Side-chain changes in a nanobody against a HEPN domain protein

The target was a HEPN domain-containing protein from Pseudomonadota, or possibly a single domain of it. The site considered here lay almost entirely on helices and mixed hydrophobic side chains with polar and charged ones.

Target sequence: MADLEHASSLLRMAHKDFNALVGMQGNSLFVDEIFGFHVQQAVEKALKAWLCICGGDGYPMTHELARLFTLLENQGEEVEPFWSLVQYTMFAVQARYEEGVADMDEPIDRAAEIRNVLTLLTCVEKLMVSKPLA

Starting nanobody (VHH) sequence: QVQLVETGGGLVQPGGSLKLSCAASGSIDDDASLGWYRQAPGKQRELVATMLPNGEIISEDSVKGRFTISRDNAKNTVYLQMNSLKPEDTAVYYCNALFNASDVDDYWGQGTQVTVSS

Predicted complex (target, then binder):
Amino acid sequence: MADLEHASSLLRMAHKDFNALVGMQGNSLFVDEIFGFHVQQAVEKALKAWLCICGGDGYPMTHELARLFTLLENQGEEVEPFWSLVQYTMFAVQARYEEGVADMDEPIDRAAEIRNVLTLLTCVEKLMVSKPLA
Amino acid sequence: QVQLVETGGGLVQPGGSLKLSCAASGSIDDDASLGWYRQAPGKQRELVATMLPNGEIISEDSVKGRFTISRDNAKNTVYLQMNSLKPEDTAVYYCNALFNASDVDDYWGQGTQVTVSS
Repeated sequence: MADLEHASSLLRMAHKDFNALVGMQGNSLFVDEIFGFHVQQAVEKALKAWLCICGGDGYPMTHELARLFTLLENQGEEVEPFWSLVQYTMFAVQARYEEGVADMDEPIDRAAEIRNVLTLLTCVEKLMVSKPLA
Repeated sequence: QVQLVETGGGLVQPGGSLKLSCAASGSIDDDASLGWYRQAPGKQRELVATMLPNGEIISEDSVKGRFTISRDNAKNTVYLQMNSLKPEDTAVYYCNALFNASDVDDYWGQGTQVTVSS
């Protein structure tokens, strides 16, 4: 049974994380660990909202994005365009316990990741407005 | 296939106003996200404002309170009302449309120049 009220609440919170990403896009004073944390938070909330829309019995309490993606795939959802975002799981776990361990070999391409998160949010919002659910 | 047509750019003095328009054409899903990006010389293209299918607006902090995005769903047109313009708003402004996740190719307009100068 779909829980559209909870899905809407999760998307609102994901939008706040996305707004933070937009605020950081041109500001090098924010380190990539903080940016990456908010990418992970936005994606986690969006995927949980997606699971609520699919009408399952909820979602696990996890920060592991791969687990959430797998649950969506098991329900027949097309998540492949977003799968690369699974790499951001490390920012919720590693950056919280060991500062500096989440240092990447390359700086985060903030413009690209803002585009990726916006695309995910657009997809989930479209599902919210286009489907009456059982 | 979507074509985006921007209008409304130009030269204005600091403190002035402009209204940009972006009309989408072609085979369009009414649930698209339409929005505006800008690119100043030597900088990356950055999000200015976008409206999600549910009508929720996400915008860059430096333009909040000065720029207003709106959408006419019947015309598949998005507008950007720009008030209290500053020299740092000088950029090429691009319209963008996102329709679904499986079509990862974004649709972009040609861009319209906005120049804020005395």

All structures and binding outcomes described here came from computation, and none was measured. Residues were numbered sequentially along each chain, without an antibody numbering scheme. Each round made one or more changes to the parent sequence, meaning the best design up to that point.

1. The first round made D29Q in the binder's CDR1 and P53L in CDR2. The starting nanobody could not be placed reliably on the target, so neither old residue had a known partner. With these changes, the binder was predicted to bind worse. Its placement remained uncertain, and the effect of removing a charge could not be separated from that of replacing a rigid proline.

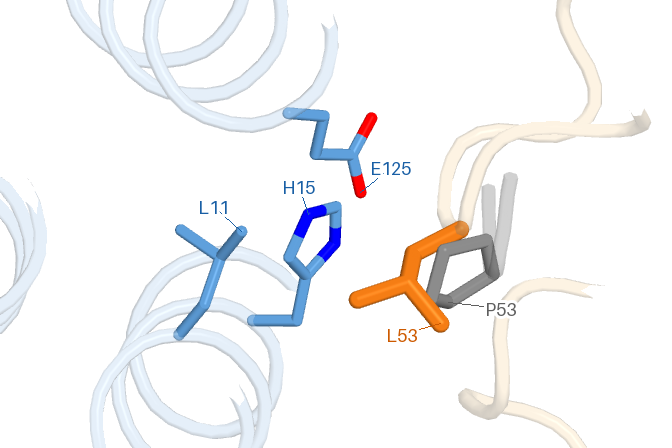
P53L near target L11, H15 and E125, with the binders superimposed, the old side chain in gray, the new one in orange and target residues in blue. Each close-up shows one of several predicted models, with close polar atoms joined by dashes; the text goes by what most predictions agree on, which may be fewer bonds.

2. Again from the starting sequence, S33Q, P53T, E56D and N96E altered all three CDRs, at positions with no assignable contacts. The target was expected to be held more weakly. No dependable binding mode emerged to show which change was responsible.

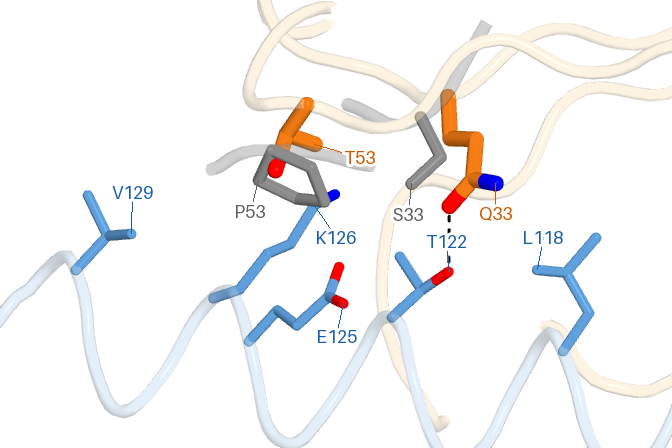
P53T and S33Q, with target L118, T122, E125, K126 and V129.

3. F99T replaced a CDR3 aromatic residue, whose partners were unknown, with a small polar one. Predicted affinity stayed about level, and the change was not kept. This variant could be placed, with the backbone of T99 hydrogen-bonded to target K126, but that contact brought no clear advantage.

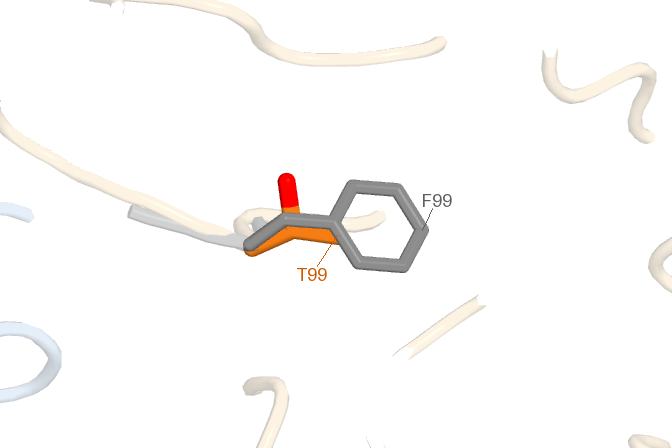
F99T, with no target residue near enough to be drawn.

4. L52I and E56D in CDR2 were combined with L98F in CDR3, all at positions without defined contacts. The modelled binder bound worse than the parent sequence. It had no trustworthy orientation on the target, so the branched isoleucine, the shorter acid and the larger ring all remained possible causes.

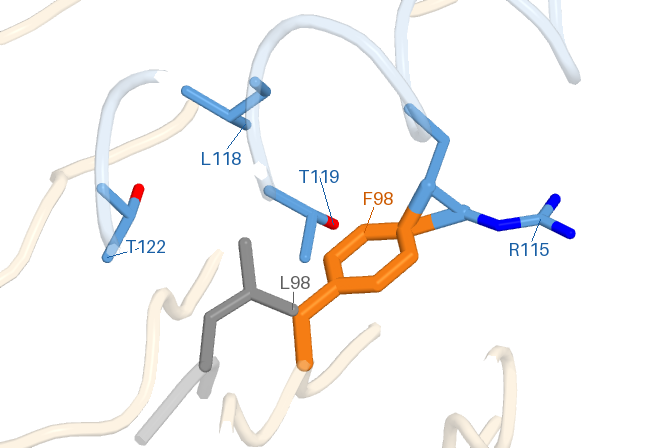
L98F, with target R115, L118, T119 and T122.

5. D31E lengthened an acidic CDR1 side chain that had no established partner. The target was predicted to be held about as tightly as before, and the parent sequence stood. The complex stayed ill-defined, though a neutral result was reasonable for a change that preserved the charge.

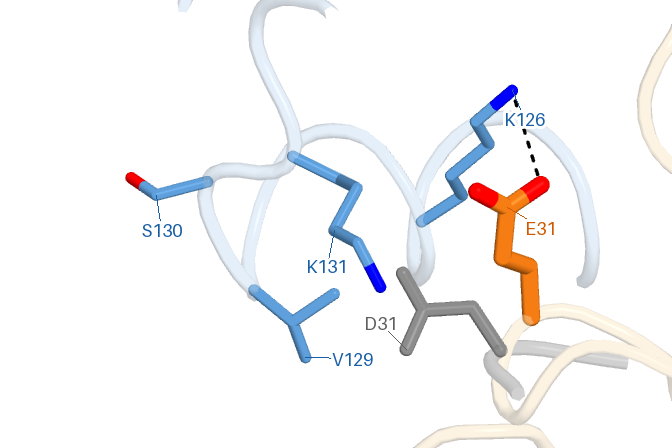
D31E, with target K126, V129, S130 and K131.

6. E56W in CDR2 and A101V in CDR3 added hydrophobic bulk at positions whose contacts were unresolved. For this variant, computed affinity fell. The extra nonpolar surface did not settle the binder on the target, leaving no contacts to explain the loss.

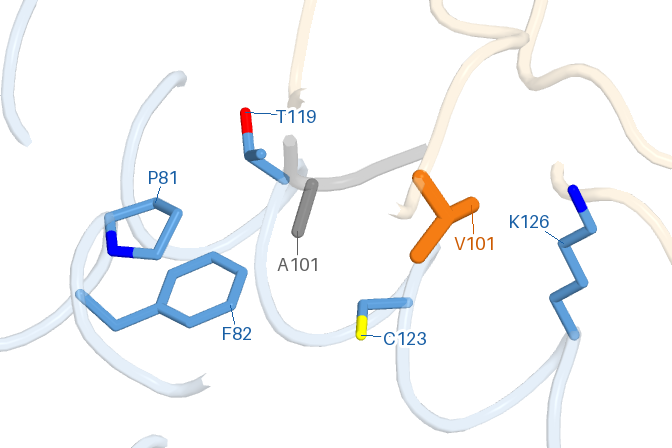
A101V, with target P81, F82, T119, C123 and K126.

7. T50L exchanged a threonine at the start of CDR2, again with no known partner, for leucine. The binder was predicted to bind worse. The position may have preferred threonine's smaller size or its hydroxyl, but there was no reliable complex against which to check either idea.

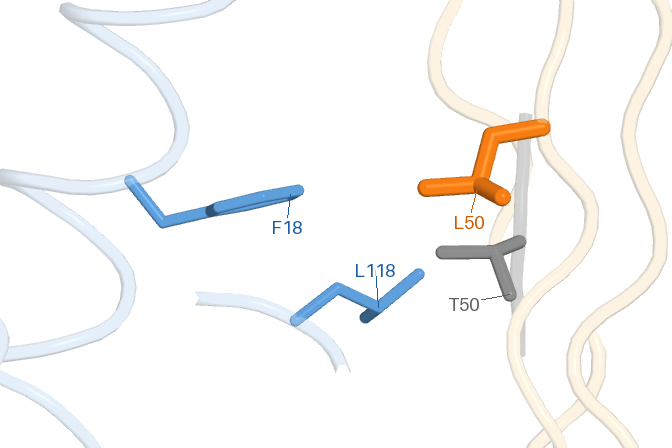
T50L, with target F18 and L118.

8. L52V shortened a CDR2 leucine whose contacts were still undetermined. With valine there, the computed hold on the target was weaker. The binding geometry remained unclear, but this single change suggested that a shorter, beta-branched side chain suited position 52 poorly, consistent with the isoleucine variant in round 4.

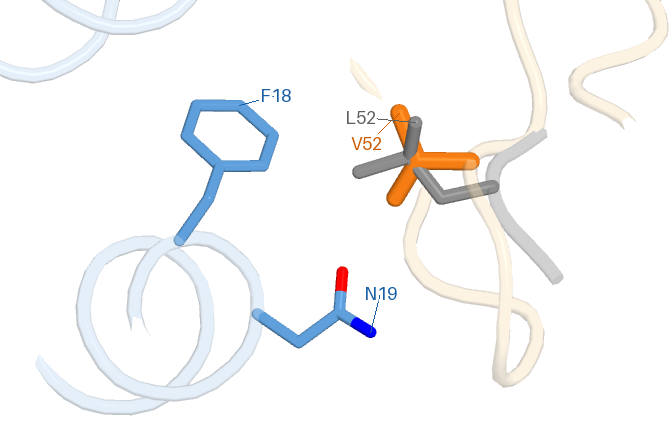
L52V near target F18 and N19, with the binders superimposed.

9. P53D put an acid in place of the CDR2 proline, which had no assigned contact. Predicted affinity fell relative to the parent sequence, still the starting nanobody. The variant could not be positioned with confidence, so the added charge and the looser backbone were only candidate explanations.

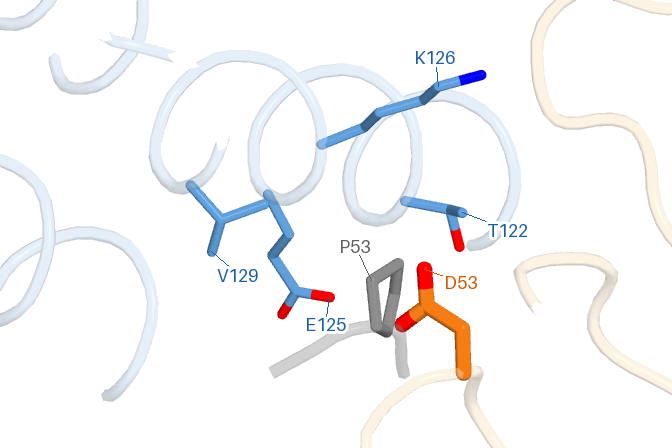
P53D, with target T122, E125, K126 and V129.

10. L98I swapped a CDR3 leucine of unknown contacts for its isomer. With this change, the binder was predicted to bind better, and the variant became the parent sequence. The nanobody now took up a defined position, with I98 resting against target L118, T119 and T122, about one turn of helix. Since size and hydrophobicity hardly changed, the gain probably came from shape: branching nearer the backbone may have fitted that surface better or steadied the base of CDR3.

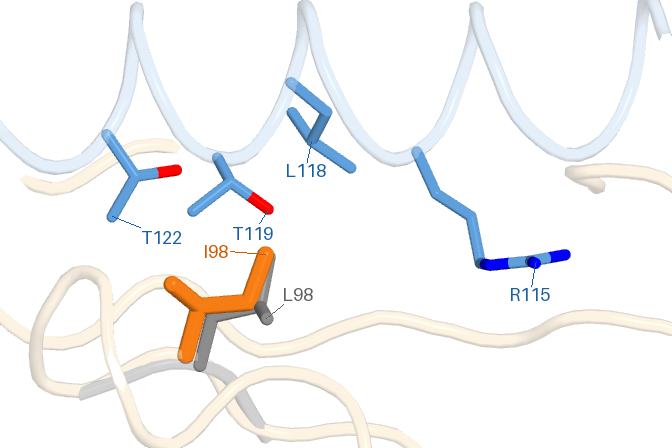
L98I, with target R115, L118, T119 and T122.

11. L52F, P53I and N54S changed consecutive CDR2 residues. In the parent sequence, L52 touched target H15, P53 lay against T122, E125 and K126, and N54 leaned on E125. The target was predicted to be held more tightly, and all three changes were carried forward. F52 kept the H15 contact and also reached target F18, L118, L121 and E125. I53 retained the proline's partners, and the backbones of both I53 and S54 hydrogen-bonded to target E125. Elsewhere, binder N96 gained a hydrogen bond to target R115, while binder T50 lost contact with L118. The ring plausibly covered a hydrophobic patch between helices, and removing proline freed a backbone NH that could bond to the glutamate, although no one change could be given the credit.

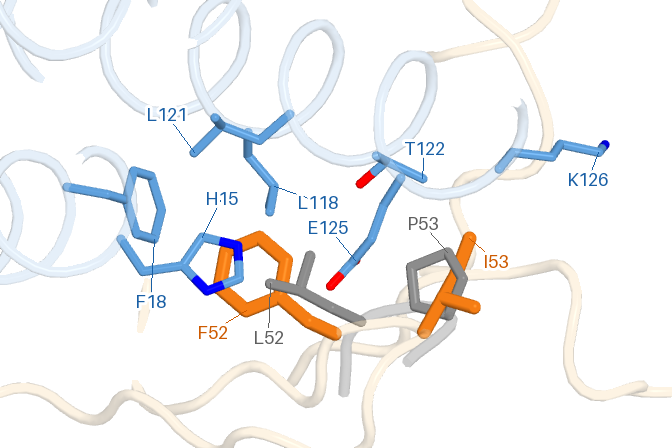
L52F and P53I, with target H15, F18, L118, L121, T122, E125 and K126.

12. S33G, F52M, F99L and D105N were made together. Binder S33 had hydrogen-bonded to target T122, F52 had covered the hydrophobic patch, the F99 backbone had bonded to K126, and D105 had formed a salt bridge with R115. Computed affinity stayed roughly level, so the parent sequence was retained. G33 only grazed T122, M52 kept H15, L118 and L121 but lost F18 and E125, L99 preserved the backbone bond, and N105 had no lasting partner. Binder Q44 and T50 picked up target A111 and L118 respectively, whereas I53 lost T122, S54 its backbone bond to E125, and I58 its contact with H15. Gains may have offset losses, or the lost contacts may have contributed little.

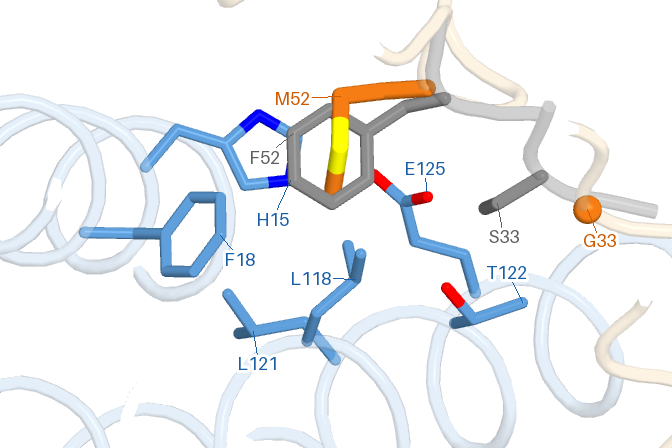
F52M and S33G, with target H15, F18, L118, L121, T122 and E125.

13. This round combined F52S, I53V, S54G and A101G. The three CDR2 residues had engaged the target's hydrophobic patch, T122, E125 and K126, while A101 in CDR3 had touched P81 and F82. The binder was predicted to bind far worse, and it no longer had a well-defined position. Every change removed side-chain atoms, and the glycines added flexibility, so lost packing and looser loops were both likely contributors.

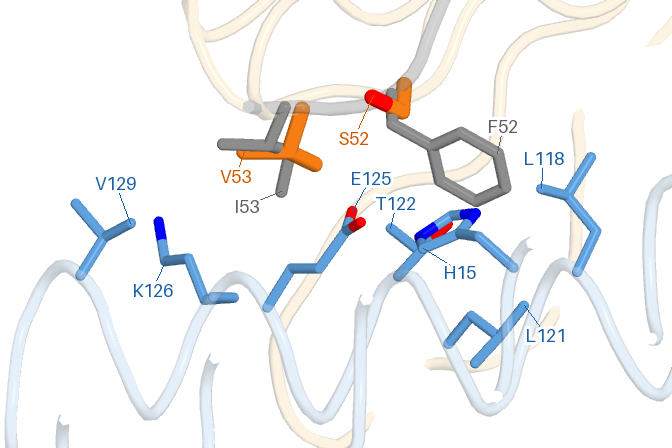
I53V and F52S, with target H15, L118, L121, T122, E125, K126 and V129.

14. F52D and S54H in CDR2 came with N96L and D105Y in CDR3. F52 had sat on the patch and S54 had bonded to target E125, while N96 and D105 had both engaged target R115. The expected hold on the target was far weaker, and no credible complex remained. An aspartate would have been costly to bury among leucines and beside E125, and the arginine stood to lose polar partners, but these effects could not be disentangled.

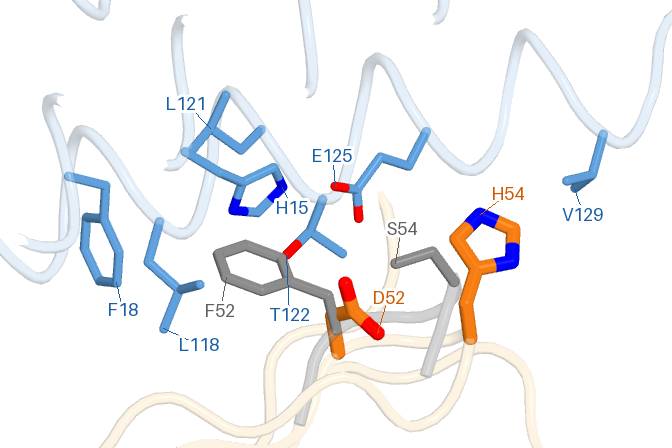
F52D and S54H, with target H15, F18, L118, L121, T122, E125 and V129.

15. F52Y was tried with N96T, F99H and V104S. Besides the patch under F52, the old contacts were the hydrogen bond from N96 to target R115, backbone bonds from F99 to K126 and from V104 to R115, and V104 lying against T119. For this variant, predicted affinity fell sharply, and its placement became uncertain. The tyrosine hydroxyl may have been hard to accommodate in the patch, but the three CDR3 changes could equally have caused the loss.

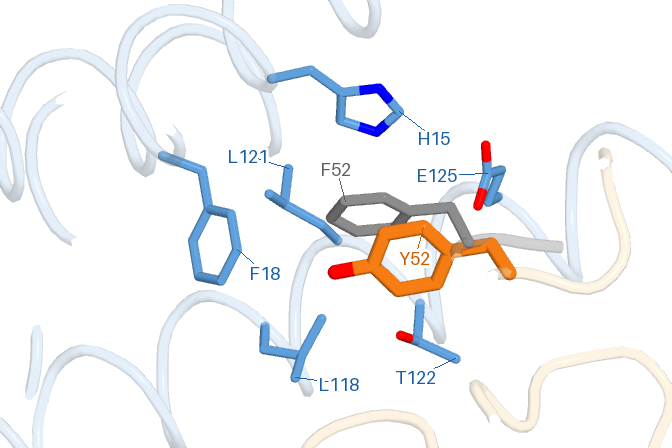
F52Y near target H15, F18, L118, L121, T122 and E125, with the binders superimposed.

16. S33Q in CDR1 accompanied E56L and I58M in CDR2. S33 had touched and hydrogen-bonded to target T122, E56 had done the same with H15, and I58 had lain along H15, F18, N19 and V22. The modelled binder bound much worse, with no reliable interface left to inspect. Glutamine, also present in the weaker variant of round 2, may have been too long for the space beside T122, though neither round isolated it.

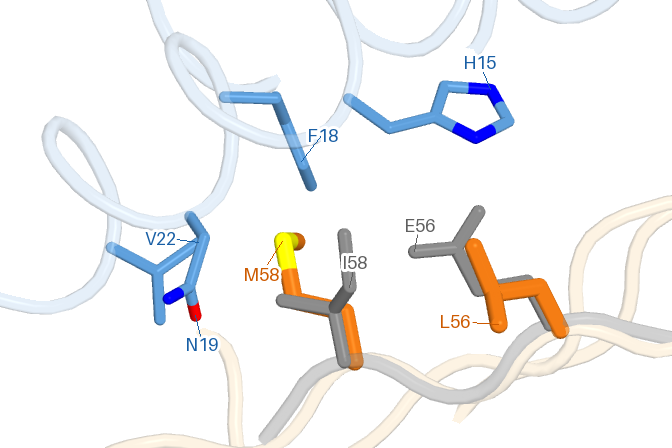
I58M and E56L near target H15, F18, N19 and V22, with the binders superimposed.

17. N100P and V104I changed CDR3 of the parent sequence, still that of round 11. N100 had only brushed target C123, and V104 had touched T119 and bonded through its backbone to R115. The target was predicted to be held more tightly, and both changes were kept. P100 settled against target T122, C123 and K126, while I104 spanned P81, F82, T119 and C123 without the backbone bond. Binder E56 lost its hydrogen bond to H15, I53 its packing against E125, and I98 its contact with T119. Broader nonpolar contact, perhaps helped by a stiffer loop, apparently outweighed these losses.

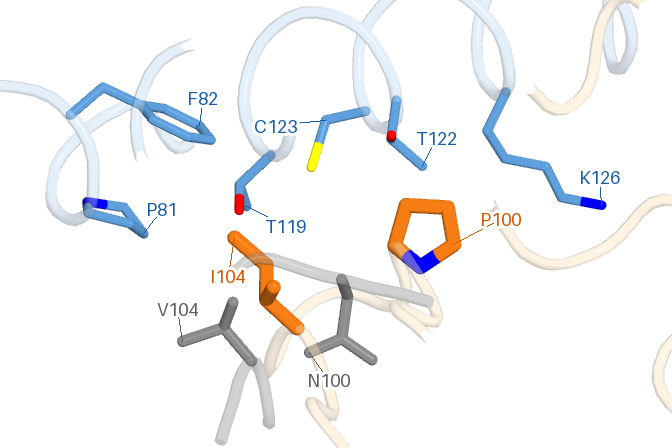
V104I and N100P near target P81, F82, T119, T122, C123 and K126, with the binders superimposed.

18. S33A and L34M in CDR1 were combined with E56Y and I58V in CDR2. S33 had hydrogen-bonded to target T122, L34 had no persistent target contact, E56 had rested on H15, and I58 had touched H15, F18, N19 and V22. Predicted affinity rose, and all four changes were adopted. A33 still touched T122, M34 stayed out of the interface, Y56 lay against H15, and V58 kept F18, N19 and V22. Binder I98 regained T119, while binder K64 lost a hydrogen bond to N19. An aromatic ring may have suited the histidine better than glutamate did, but the contacts did not clearly account for the gain.

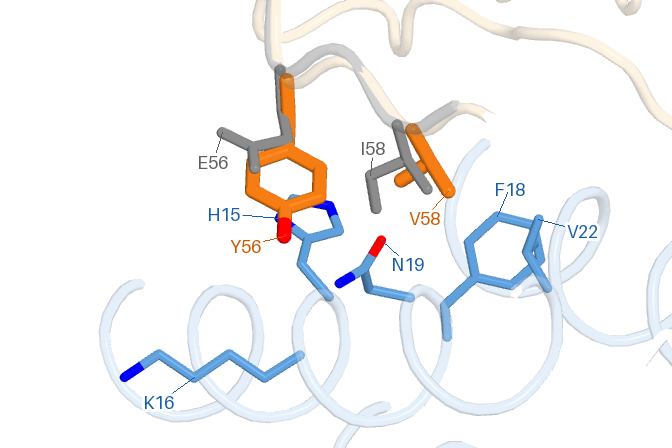
I58V and E56Y, with target H15, K16, F18, N19 and V22.

The best design overall came from round 18 and carried S33A, L34M, L52F, P53I, N54S, E56Y, I58V, L98I, N100P and V104I. It was predicted to bind far better than the starting nanobody, through a confidently modelled interface.

Final sequence: QVQLVETGGGLVQPGGSLKLSCAASGSIDDDAAMGWYRQAPGKQRELVATMFISGYIVSEDSVKGRFTISRDNAKNTVYLQMNSLKPEDTAVYYCNAIFPASDIDDYWGQGTQVTVSS

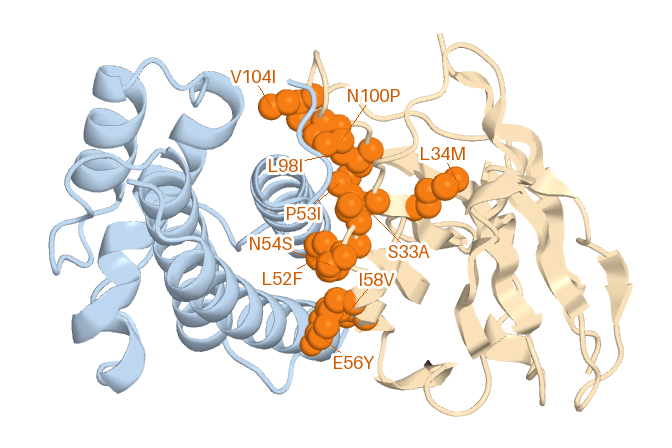
The whole final complex, with the target in pale blue, the binder in pale orange and side chains that differ from the start as orange spheres.

The predictions favored well-fitted nonpolar side chains across the target's helices. The clearest case was isoleucine at binder position 98, against target L118 and T119, the only gain traced to a single change. Support for the rest came from combinations: phenylalanine at 52 over target H15, F18, L118 and L121, proline at 100 against T122, C123 and K126, and isoleucine at 104 reaching P81 and F82. The best design also had a small residue at 33, tyrosine at 56 beside target H15, and a branched aliphatic residue at 58 against F18, N19 and V22.

Around that core, the favored design met the target's charges with polar partners. Binder I53 and S54 offered hydrogen bonds to target E125, and binder D31 formed a salt bridge with K126. Target R115 was held by a salt bridge from binder D106, hydrogen bonds from Y37 and N96, and packing from W108. Further framework contacts came from Q44, at target D109 and A111, and from E46 and L47 around target Q25.

The predictions disfavored valine at binder position 52, aspartate at 53 and leucine at 50, each tested alone in the starting sequence. With less certainty, because the changes came in groups, they also argued against serine, aspartate or tyrosine at 52, glutamine at 33, replacing N96, and trimming several contacting side chains at once.